The target was Protein YohF from Gammaproteobacteria: MTKVAIVTASDSGIGKTTALMLAERGFDIGVTWHSDEQGARDTCREVEAQGRRAEAIHLDLSTLPQGAQAIETLIARFGRLDVLVNNAGAMTKSALPGYAI

The starting antibody Fv, numbered sequentially along each chain, was: VH: QVQLVESGGGVVRPGRSLRLSCAASGFTFSDHIMNWVRQAPGKGLEWVAYISLDGNRKYYRDSVKGRFTISRDDSKNTLYLQMNSLRTEDTAVYYCARVPDNSGRRRRERTALDVWGLGTTVTVSS VL: DIVMTQSPLSLSVTPGEPASISCRSSQSLDGTLGEKYLDWYLQKPGHSPQLLIYLASNRASGVPDRFSGSGSGTEYTLKISRVEAEDVGVYYCMQTRNVPFTFGQGTKLEIK

The predicted pose of the binder on its target:
């Protein structure tokens, strides 16, 4: 089965680069964004241009762990998660237990 | 030929347990996210539980959390629902339901329930 | 939790006439990539539910083209251009935008 990675704050910058590198390695990609919705759409398009599935969701990293429902929703859309990359914020164990990079 | 068949329903008193099974045939079971949905007599549909492809992510409606456990055995093409501490409000027909295989470049059917089982009836009464 | 409200709750239609069912959500069902996380199901009398429409507007395999779905944000519509006797049953919308997933309360369609 195709592996799935979620990369937080991957609408631009290092997060976007990380997402695209994981897509190149054969992962389907979950993208999160806070204020740059178009940037998230662009990352998803570039993931899809590599032949991978992309999904995106709004996530305000300042609301974690309480805001982790967005991550769980994104996992539910893919049906699996193999890698979670926390690109610009803290995630608590209680919100996303058991993930590894 | 694609088919889901539930079994294990019955009549039990409150506080007891039942285990529902859903036998899958005609498709590659391990490629599909699975759900349980229930329908109380004369009432609408109510989502109950979700299980991920690898069986490691499980989501439940609040009213069943801690009492119900969804599981899958891909070697037997079978979905399960363990229902503990049953209450009268759990009385319903229980359906298993399949999410389409979304591997690869498919974007169209991500969470829809495209195949439903025949249903099994659970009655919880004193 | 996202609350789904259907209207009408009951509908009686002369064969060959159109029907329209509305579904309203307490939150937007829009996804970032333009998805509309709203599905429609039909439960015929004595049967299990069957998928009609997924992602607001896409017909499931084998569903006649007289069924169509539309909508965005918090408001969605299922239309039947010409109702046939086999369309009798209860129609449900379901959102999959957020866990937990939730259904509307159902709309019963009957033939006059």
């Amino acid at each position: 089965m195709t592996k799935v990675a979620i990369v937080t704050a991957s609408d631009s910058g290092i997060g976007k680069t990380t997402a695209l590198m994981l897509a190149e390695r054969g992962f389907d990609i979950g993208v999160t964004w806070h204020s740059d919705e178009q940037g998230a759409r662009d990352t998803c398009r570039e993931v899809e241009a590599q032949g991978r599935r992309a999904e995106a969701i709004h996530l305000d990293l300042s609301t974690l762990p309480q805001g982790a429902q967005a991550i769980e929703t994104l996992i539910a859309r893919f049906g699996r998660l193999d890698v979670l990359v926390n690109n610009a914020g803290a995630m608590t164990k209680s919100a996303l237990p058991g993930y590894a990079i | 030929q694609v088919q889901l068949v539930e079994s294990g329903g019955g009549v039990v008193r409150p506080g007891r347990s039942l285990r529902l099974s859903c036998a899958a045939s005609g498709f590659t079971f391990s490629d599909h996210i699975m759900n349980w949905v229930r329908q109380a007599p004369g009432k609408g549909l109510e989502w109950v539980a979700y299980i991920s492809l690898d069986g490691n992510r499980k989501y439940y409606r609040d009213s069943v959390k801690g009492r119900f456990t969804i599981s899958r055995d891909d070697s037997k093409n079978t979905l399960y629902l363990q229902m503990n501490s049953l209450r009268t409000e759990d009385t319903a027909v229980y359906y298993c339901a399949r999410v389409p295989d979304n591997s690869g470049r498919r974007r169209r059917e991500r969470t829809a329930l495209d195949v439903w089982g025949l249903g099994t009836t659970v009655t919880v009464s004193s | 939790d996202i609350v789904m409200t259907q209207s009408p709750l009951s509908l009686s239609v002369t064969p060959g006439e159109p029907a329209s069912i509305s579904c309203r959500s307490s939150q937007s069902l829009d996804g970032t990539l333009g998805e509309k996380y709203l599905d429609w199901y039909l439960q015929k009398p004595g049967h299990s539910p069957q998928l009609l429409i997924y992602l607001a507007s896409n017909r499931a395999s084998g569903v006649p083209d007289r069924f169509s779905g539309s909508g965005s944000g918090t408001e969605y519509t299922l239309k039947i251009s010409r109702v046939e006797a086999e369309d009798v049953g209860v129609y449900y919308c379901m959102q999959t935008r957020n866990v937990p997933f939730t259904f509307g309360q159902g709309t019963k369609l009957e033939i006059k």

All structures were predicted, and every binding outcome was computed from their interfaces rather than measured.

## Design 1

VH Leu53 to Val, VH Arg110 to Ser and VL Leu33 to Tyr together gave a large predicted loss against the starting template. VH Leu53 had rested against target Met1 and Gly79, VH Arg110 near target Arg53, and VL Leu33 against target Arg41, Cys44 and Ala56. Tyrosine may have crowded that last patch, but no reliable complex emerged, and no single edit could be blamed.

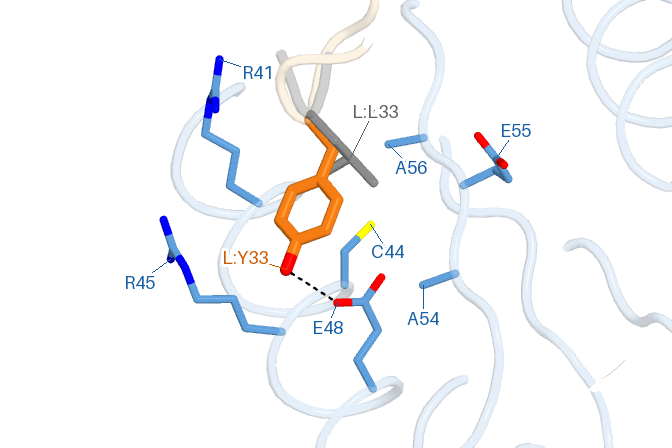
VL Leu33 (gray, old) to Tyr (orange, new), with target Arg41, Cys44 and Ala56 (blue). In every panel, a dashed line is a polar contact in that particular model; the text counts only contacts that most of the models share.

## Design 2

VH Tyr50 to Asn with VH Arg105 to Pro was predicted to be harmful. The tyrosine had touched target Ala76 and hydrogen-bonded to its backbone, whereas the arginine had no lasting contact. Shorter reach or a constrained loop might have mattered, but the antibody could not be placed with confidence.

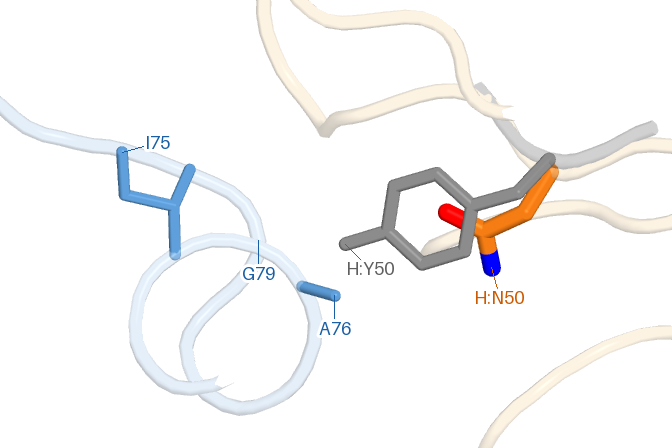
VH Tyr50 to Asn, with target Ile75, Ala76 and Gly79.

## Design 3

VH Glu109 to Ser brought a predicted gain and became the template. The glutamate had lacked a stable partner. Serine hydrogen-bonded to target Glu55 through both backbone and side chain, and lay against target Arg77, bonding to its backbone. A small, neutral hydroxyl group could probably approach Glu55 where a carboxylate was repelled.

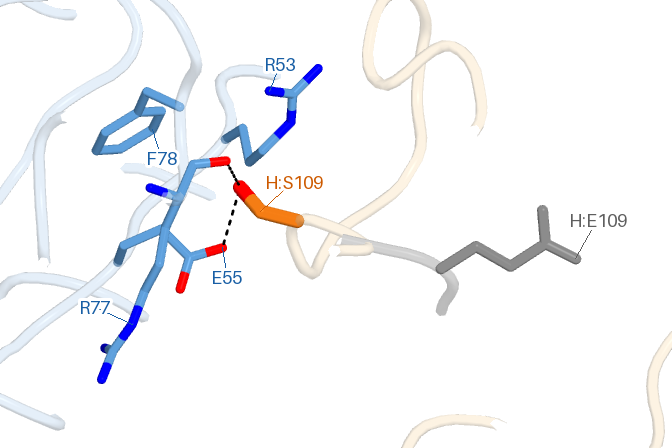
VH Glu109 to Ser near target Glu55 and Arg77, with the old binder overlaid on the new pose.

## Design 4

VL Val99 to Asn was predicted to be harmless, and the template stayed unchanged. Valine's backbone hydrogen bond to target Gln69 gave way to glancing contacts with Gln69 and Ala76, and VH Arg107 lost a salt bridge to target Glu48. Neither interaction appeared essential.

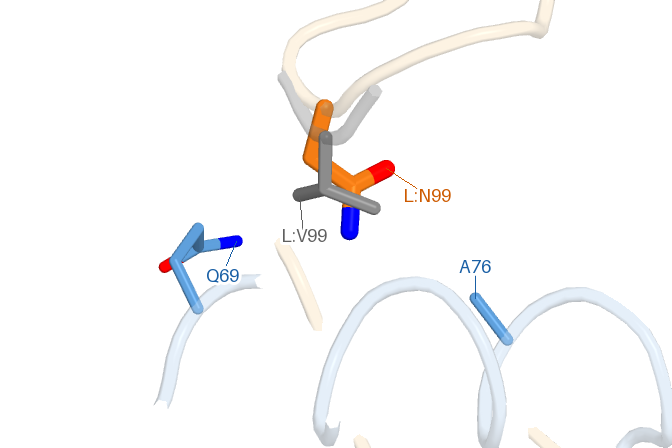
VL Val99 to Asn, with target Gln69 and Ala76.

## Design 5

With VH Tyr59 to Lys, the antibody was predicted to bind more weakly. Tyrosine had hydrogen-bonded to the side chain and backbone of target Glu72 and also touched Ala76. Lysine met Glu72 without forming a salt bridge, while VH Tyr50 lost its bond to target Ala76. In this template, the added charge apparently offered too little compensation.

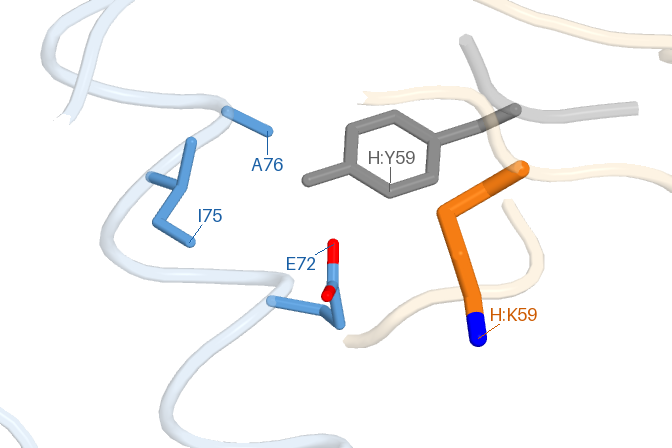
VH Tyr59 to Lys, with target Glu72, Ile75 and Ala76.

## Design 6

VH Ser52 to Leu, VH Gly104 to Arg and VL Val99 to Asn produced a predicted gain, and all were carried forward. Where serine had grazed target Gly79, leucine packed against Ile75, Ala76 and Gly79. The arginine found no steady partner, and the asparagine only brushed target Thr73. Hydrophobic packing was thus the likeliest explanation, although it was not tested alone. The gain came despite lost hydrogen bonds from VH Tyr50 and VH Tyr59.

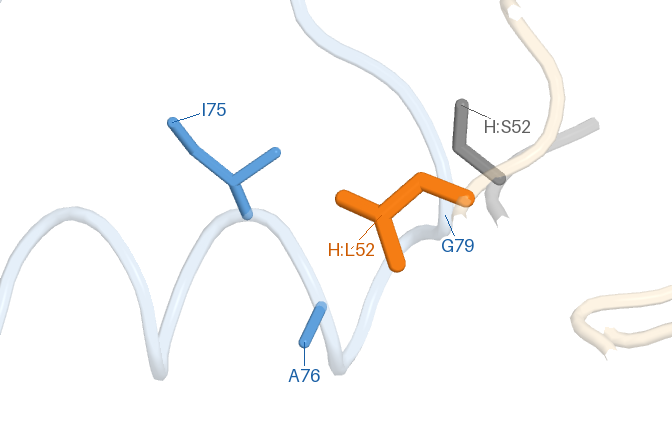
VH Ser52 to Leu, with target Ile75, Ala76 and Gly79.

## Design 7

Pairing VH Asn102 to Asp with VH Arg108 to Ser led to a predicted loss. The asparagine's backbone had hydrogen-bonded to target Arg53, which aspartate scarcely reached despite its complementary charge. VH position 108 remained marginal but lost its positive charge near target Glu48 and Glu55, and VH Ser109 stopped packing against target Arg77. Either edit may have unsettled the loop.

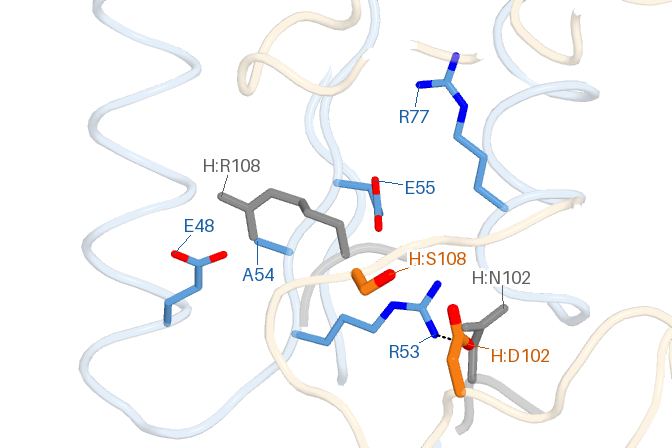
VH Asn102 to Asp and VH Arg108 to Ser, with target Glu48, Arg53 and Glu55.

## Design 8

VL Thr32 to Ser with VL Tyr37 to Asp was predicted to be very harmful. Threonine had packed against target Trp33 and Ala56 and hydrogen-bonded to Trp33 and Arg41, while tyrosine had held target Arg77 through packing and a hydrogen bond. Removing a methyl group and a ring plausibly weakened both sites, although there was no dependable pose to inspect.

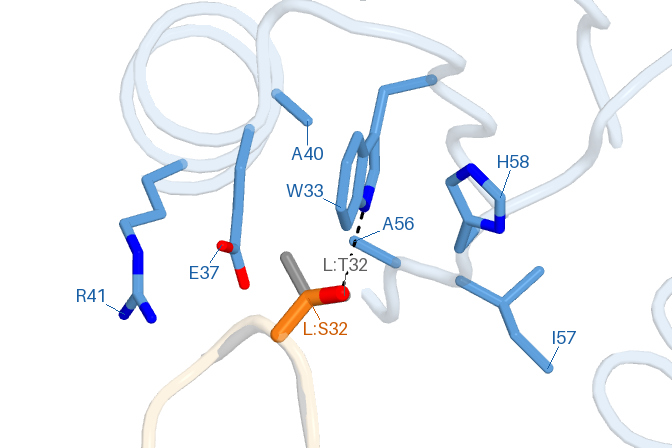
VL Thr32 to Ser, with target Trp33, Arg41 and Ala56.

## Design 9

The design combining VH Ser103 to Asp and VL Tyr37 to Asp was predicted to bind more weakly. VL Asp37 formed a salt bridge with target Arg77 in place of the tyrosine's packing and hydrogen bond. VH position 103 left target Met1, and VH Ser109 lost bonds to target Arg53 and Glu55. Charge pairing seemingly did not offset these losses.

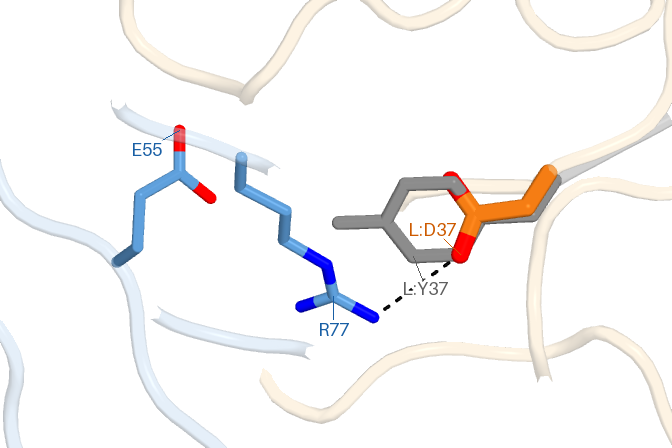
VL Tyr37 to Asp, with target Glu55 and Arg77.

## Design 10

VH Ser103 to Asp, now with VL Pro100 to Arg, was predicted to be helpful, and both entered the template. VH position 103 exchanged contact with target Met1 for a backbone hydrogen bond to target Arg53. That arginine also gained a bond from the VH Arg106 backbone while losing those from VH Asn102 and VH Ser109, and VH Tyr59 regained its bond to target Glu72.

VL position 100 made no consistent contact before or after, leaving its role unexplained. The result suggested that replacing VL Tyr37 had been the liability in design 9.

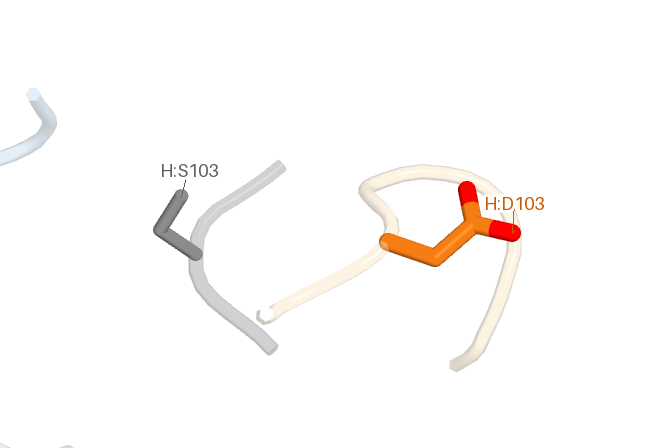
VH Ser103 to Asp, with the old binder overlaid on the new pose and no target residue close enough to draw.

## Design 11

VL Asn99 to Tyr resulted in a predicted loss. Asparagine had touched target Thr73, and the ring extended this contact to Gln69 and Glu72, but VH Asp103 lost its backbone bond to target Arg53. Extra bulk against the helix may have shifted the antibody at another site's expense.

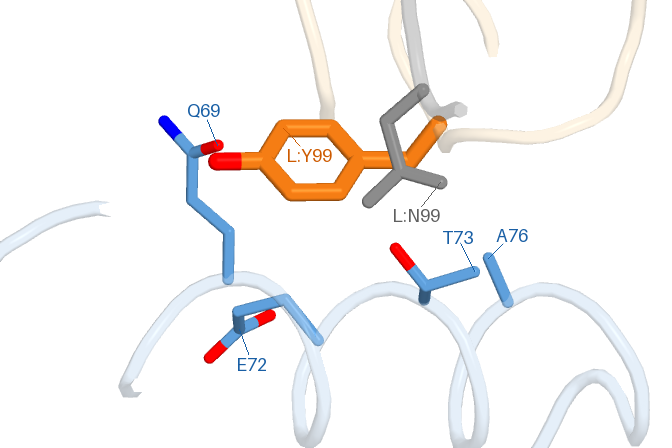
VL Asn99 to Tyr, with target Gln69, Glu72 and Thr73.

## Design 12

When VH Tyr59 to Lys was repeated, the antibody was predicted to bind more tightly and became the template. Lysine now formed a salt bridge with target Glu72, replacing tyrosine's hydrogen bond and packing. Unlike in design 5, the tyrosine had already lost its contacts with target Ala76 and the Glu72 backbone, so the intervening edits had probably made it cheaper to replace.

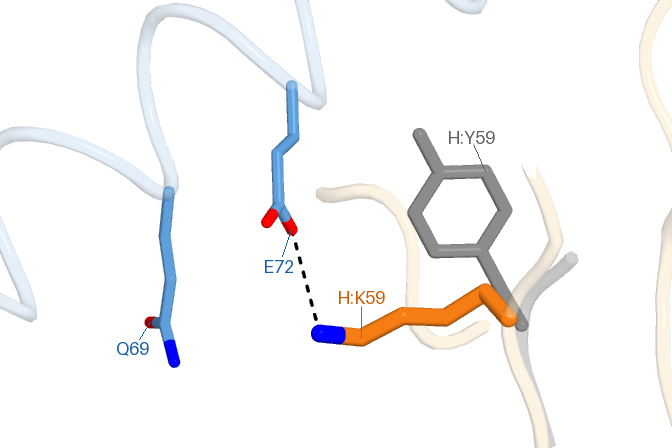
VH Tyr59 to Lys, with target Gln69 and Glu72.

## Design 13

VL Tyr37 to Phe was predicted to be harmless but was not retained. Phenylalanine still lay against target Arg77, without the hydrogen bond. Considered alongside the two designs carrying aspartate here, this implied that the ring mattered more than its hydroxyl group.

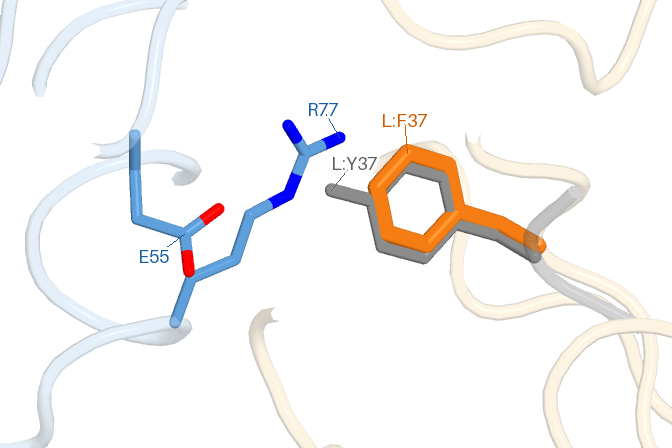
VL Tyr37 to Phe, with target Glu55 and Arg77.

## Design 14

VH Asp31 to Lys with VH Arg107 to Lys left predicted binding about the same, and neither was kept. VH position 31 touched target Met1 with either charge, while VH position 107 only skimmed the surface around target Arg53. A new bond from VH Asp103 to the target Thr2 backbone may have balanced bonds lost to target Phe78 and Arg53.

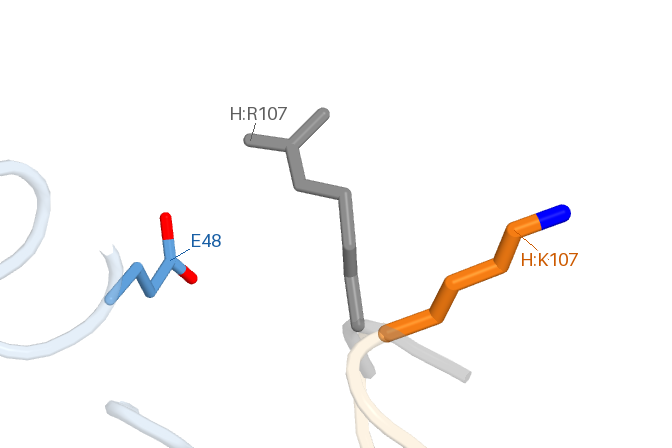
VH Arg107 to Lys, with target Glu48.

## Design 15

VH Ile33 to Lys was predicted to be harmful. Lysine kept isoleucine's contact with target Gly79 and added hydrogen bonds to the backbones of Ala76 and Arg77. However, although VH Arg110 gained a salt bridge to target Glu55, VH Asn102, Arg108 and Ser109 lost bonds to target Phe78, Glu48 and Glu55, respectively. This rearrangement of CDR-H3 probably outweighed the local additions.

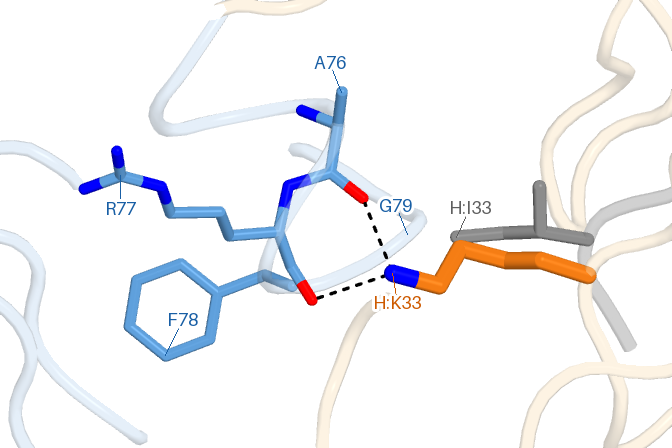
VH Ile33 to Lys, with target Ala76, Arg77 and Gly79.

## Design 16

VH Leu53 to Ser gave a predicted loss. Serine preserved the bond between its backbone and that of target Gly79 and added another through its hydroxyl group, but gave up leucine's packing against target Gly79 and Arg80. This loop appeared to favor nonpolar coverage over further hydrogen bonding.

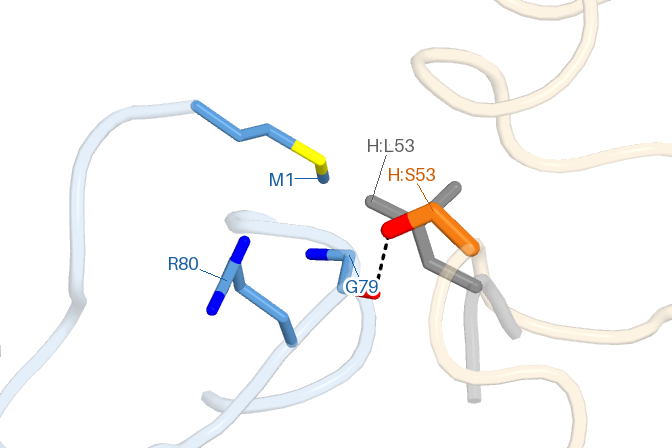
VH Leu53 to Ser, with target Met1, Gly79 and Arg80.

## Design 17

VH Ile33 to Val with VH Arg108 to Leu was predicted to be harmless, and the template stood. Valine maintained the contact with target Gly79, whereas leucine forfeited the salt bridge to target Glu48. New packing of VH Arg110 against target Arg53 and Arg77 may have compensated for this and for hydrogen bonds lost elsewhere in CDR-H3.

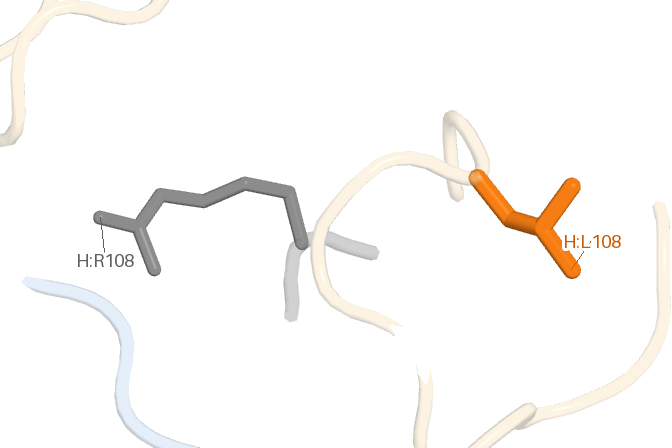
VH Arg108 to Leu, with the old binder overlaid on the new pose and no target residue close enough to draw.

## The resulting interface

Design 12 was the best overall and was predicted to bind far more tightly than the starting antibody, with a confidently modelled interface. It carried Ser52 to Leu, Tyr59 to Lys, Ser103 to Asp, Gly104 to Arg and Glu109 to Ser in VH, and Val99 to Asn and Pro100 to Arg in VL.

Its sequence was: VH: QVQLVESGGGVVRPGRSLRLSCAASGFTFSDHIMNWVRQAPGKGLEWVAYILLDGNRKKYRDSVKGRFTISRDDSKNTLYLQMNSLRTEDTAVYYCARVPDNDRRRRRSRTALDVWGLGTTVTVSS VL: DIVMTQSPLSLSVTPGEPASISCRSSQSLDGTLGEKYLDWYLQKPGHSPQLLIYLASNRASGVPDRFSGSGSGTEYTLKISRVEAEDVGVYYCMQTRNNRFTFGQGTKLEIK

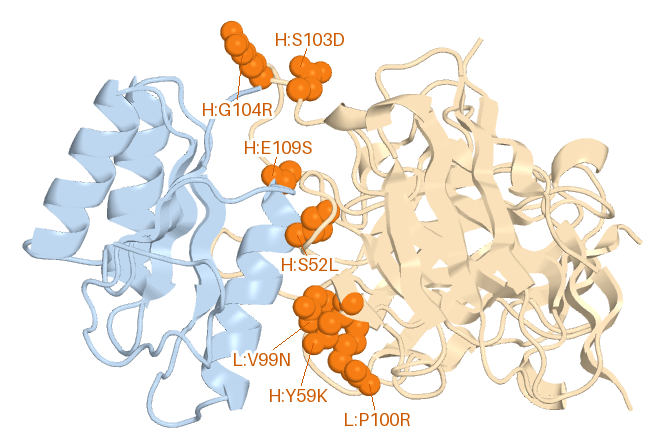
The final complex, with the target pale blue, the binder pale orange and the altered side chains as orange spheres.

The predictions favored aliphatic side chains at VH positions 33, 52 and 53, covering the target from Ile75 to Arg80 alongside VH Tyr50. Around target Glu55 and Arg77, they favored a small hydroxyl-bearing residue at VH position 109 and an aromatic ring at VL position 37. Lysine at VH position 59 suited target Glu72 only in the template where it formed a salt bridge. VL Thr32 and VL Leu33 covered target Trp33, Arg41 and Ala56 and seemed worth preserving, although neither was edited alone.

The changes to avoid, by these predictions, were polar replacements at VH positions 33 and 53, glutamate at VH position 109, a bulky ring at VL position 99 and probably aspartate at VL position 37. Added contacts tended not to help when they cost existing packing or disturbed the hydrogen bonds of CDR-H3.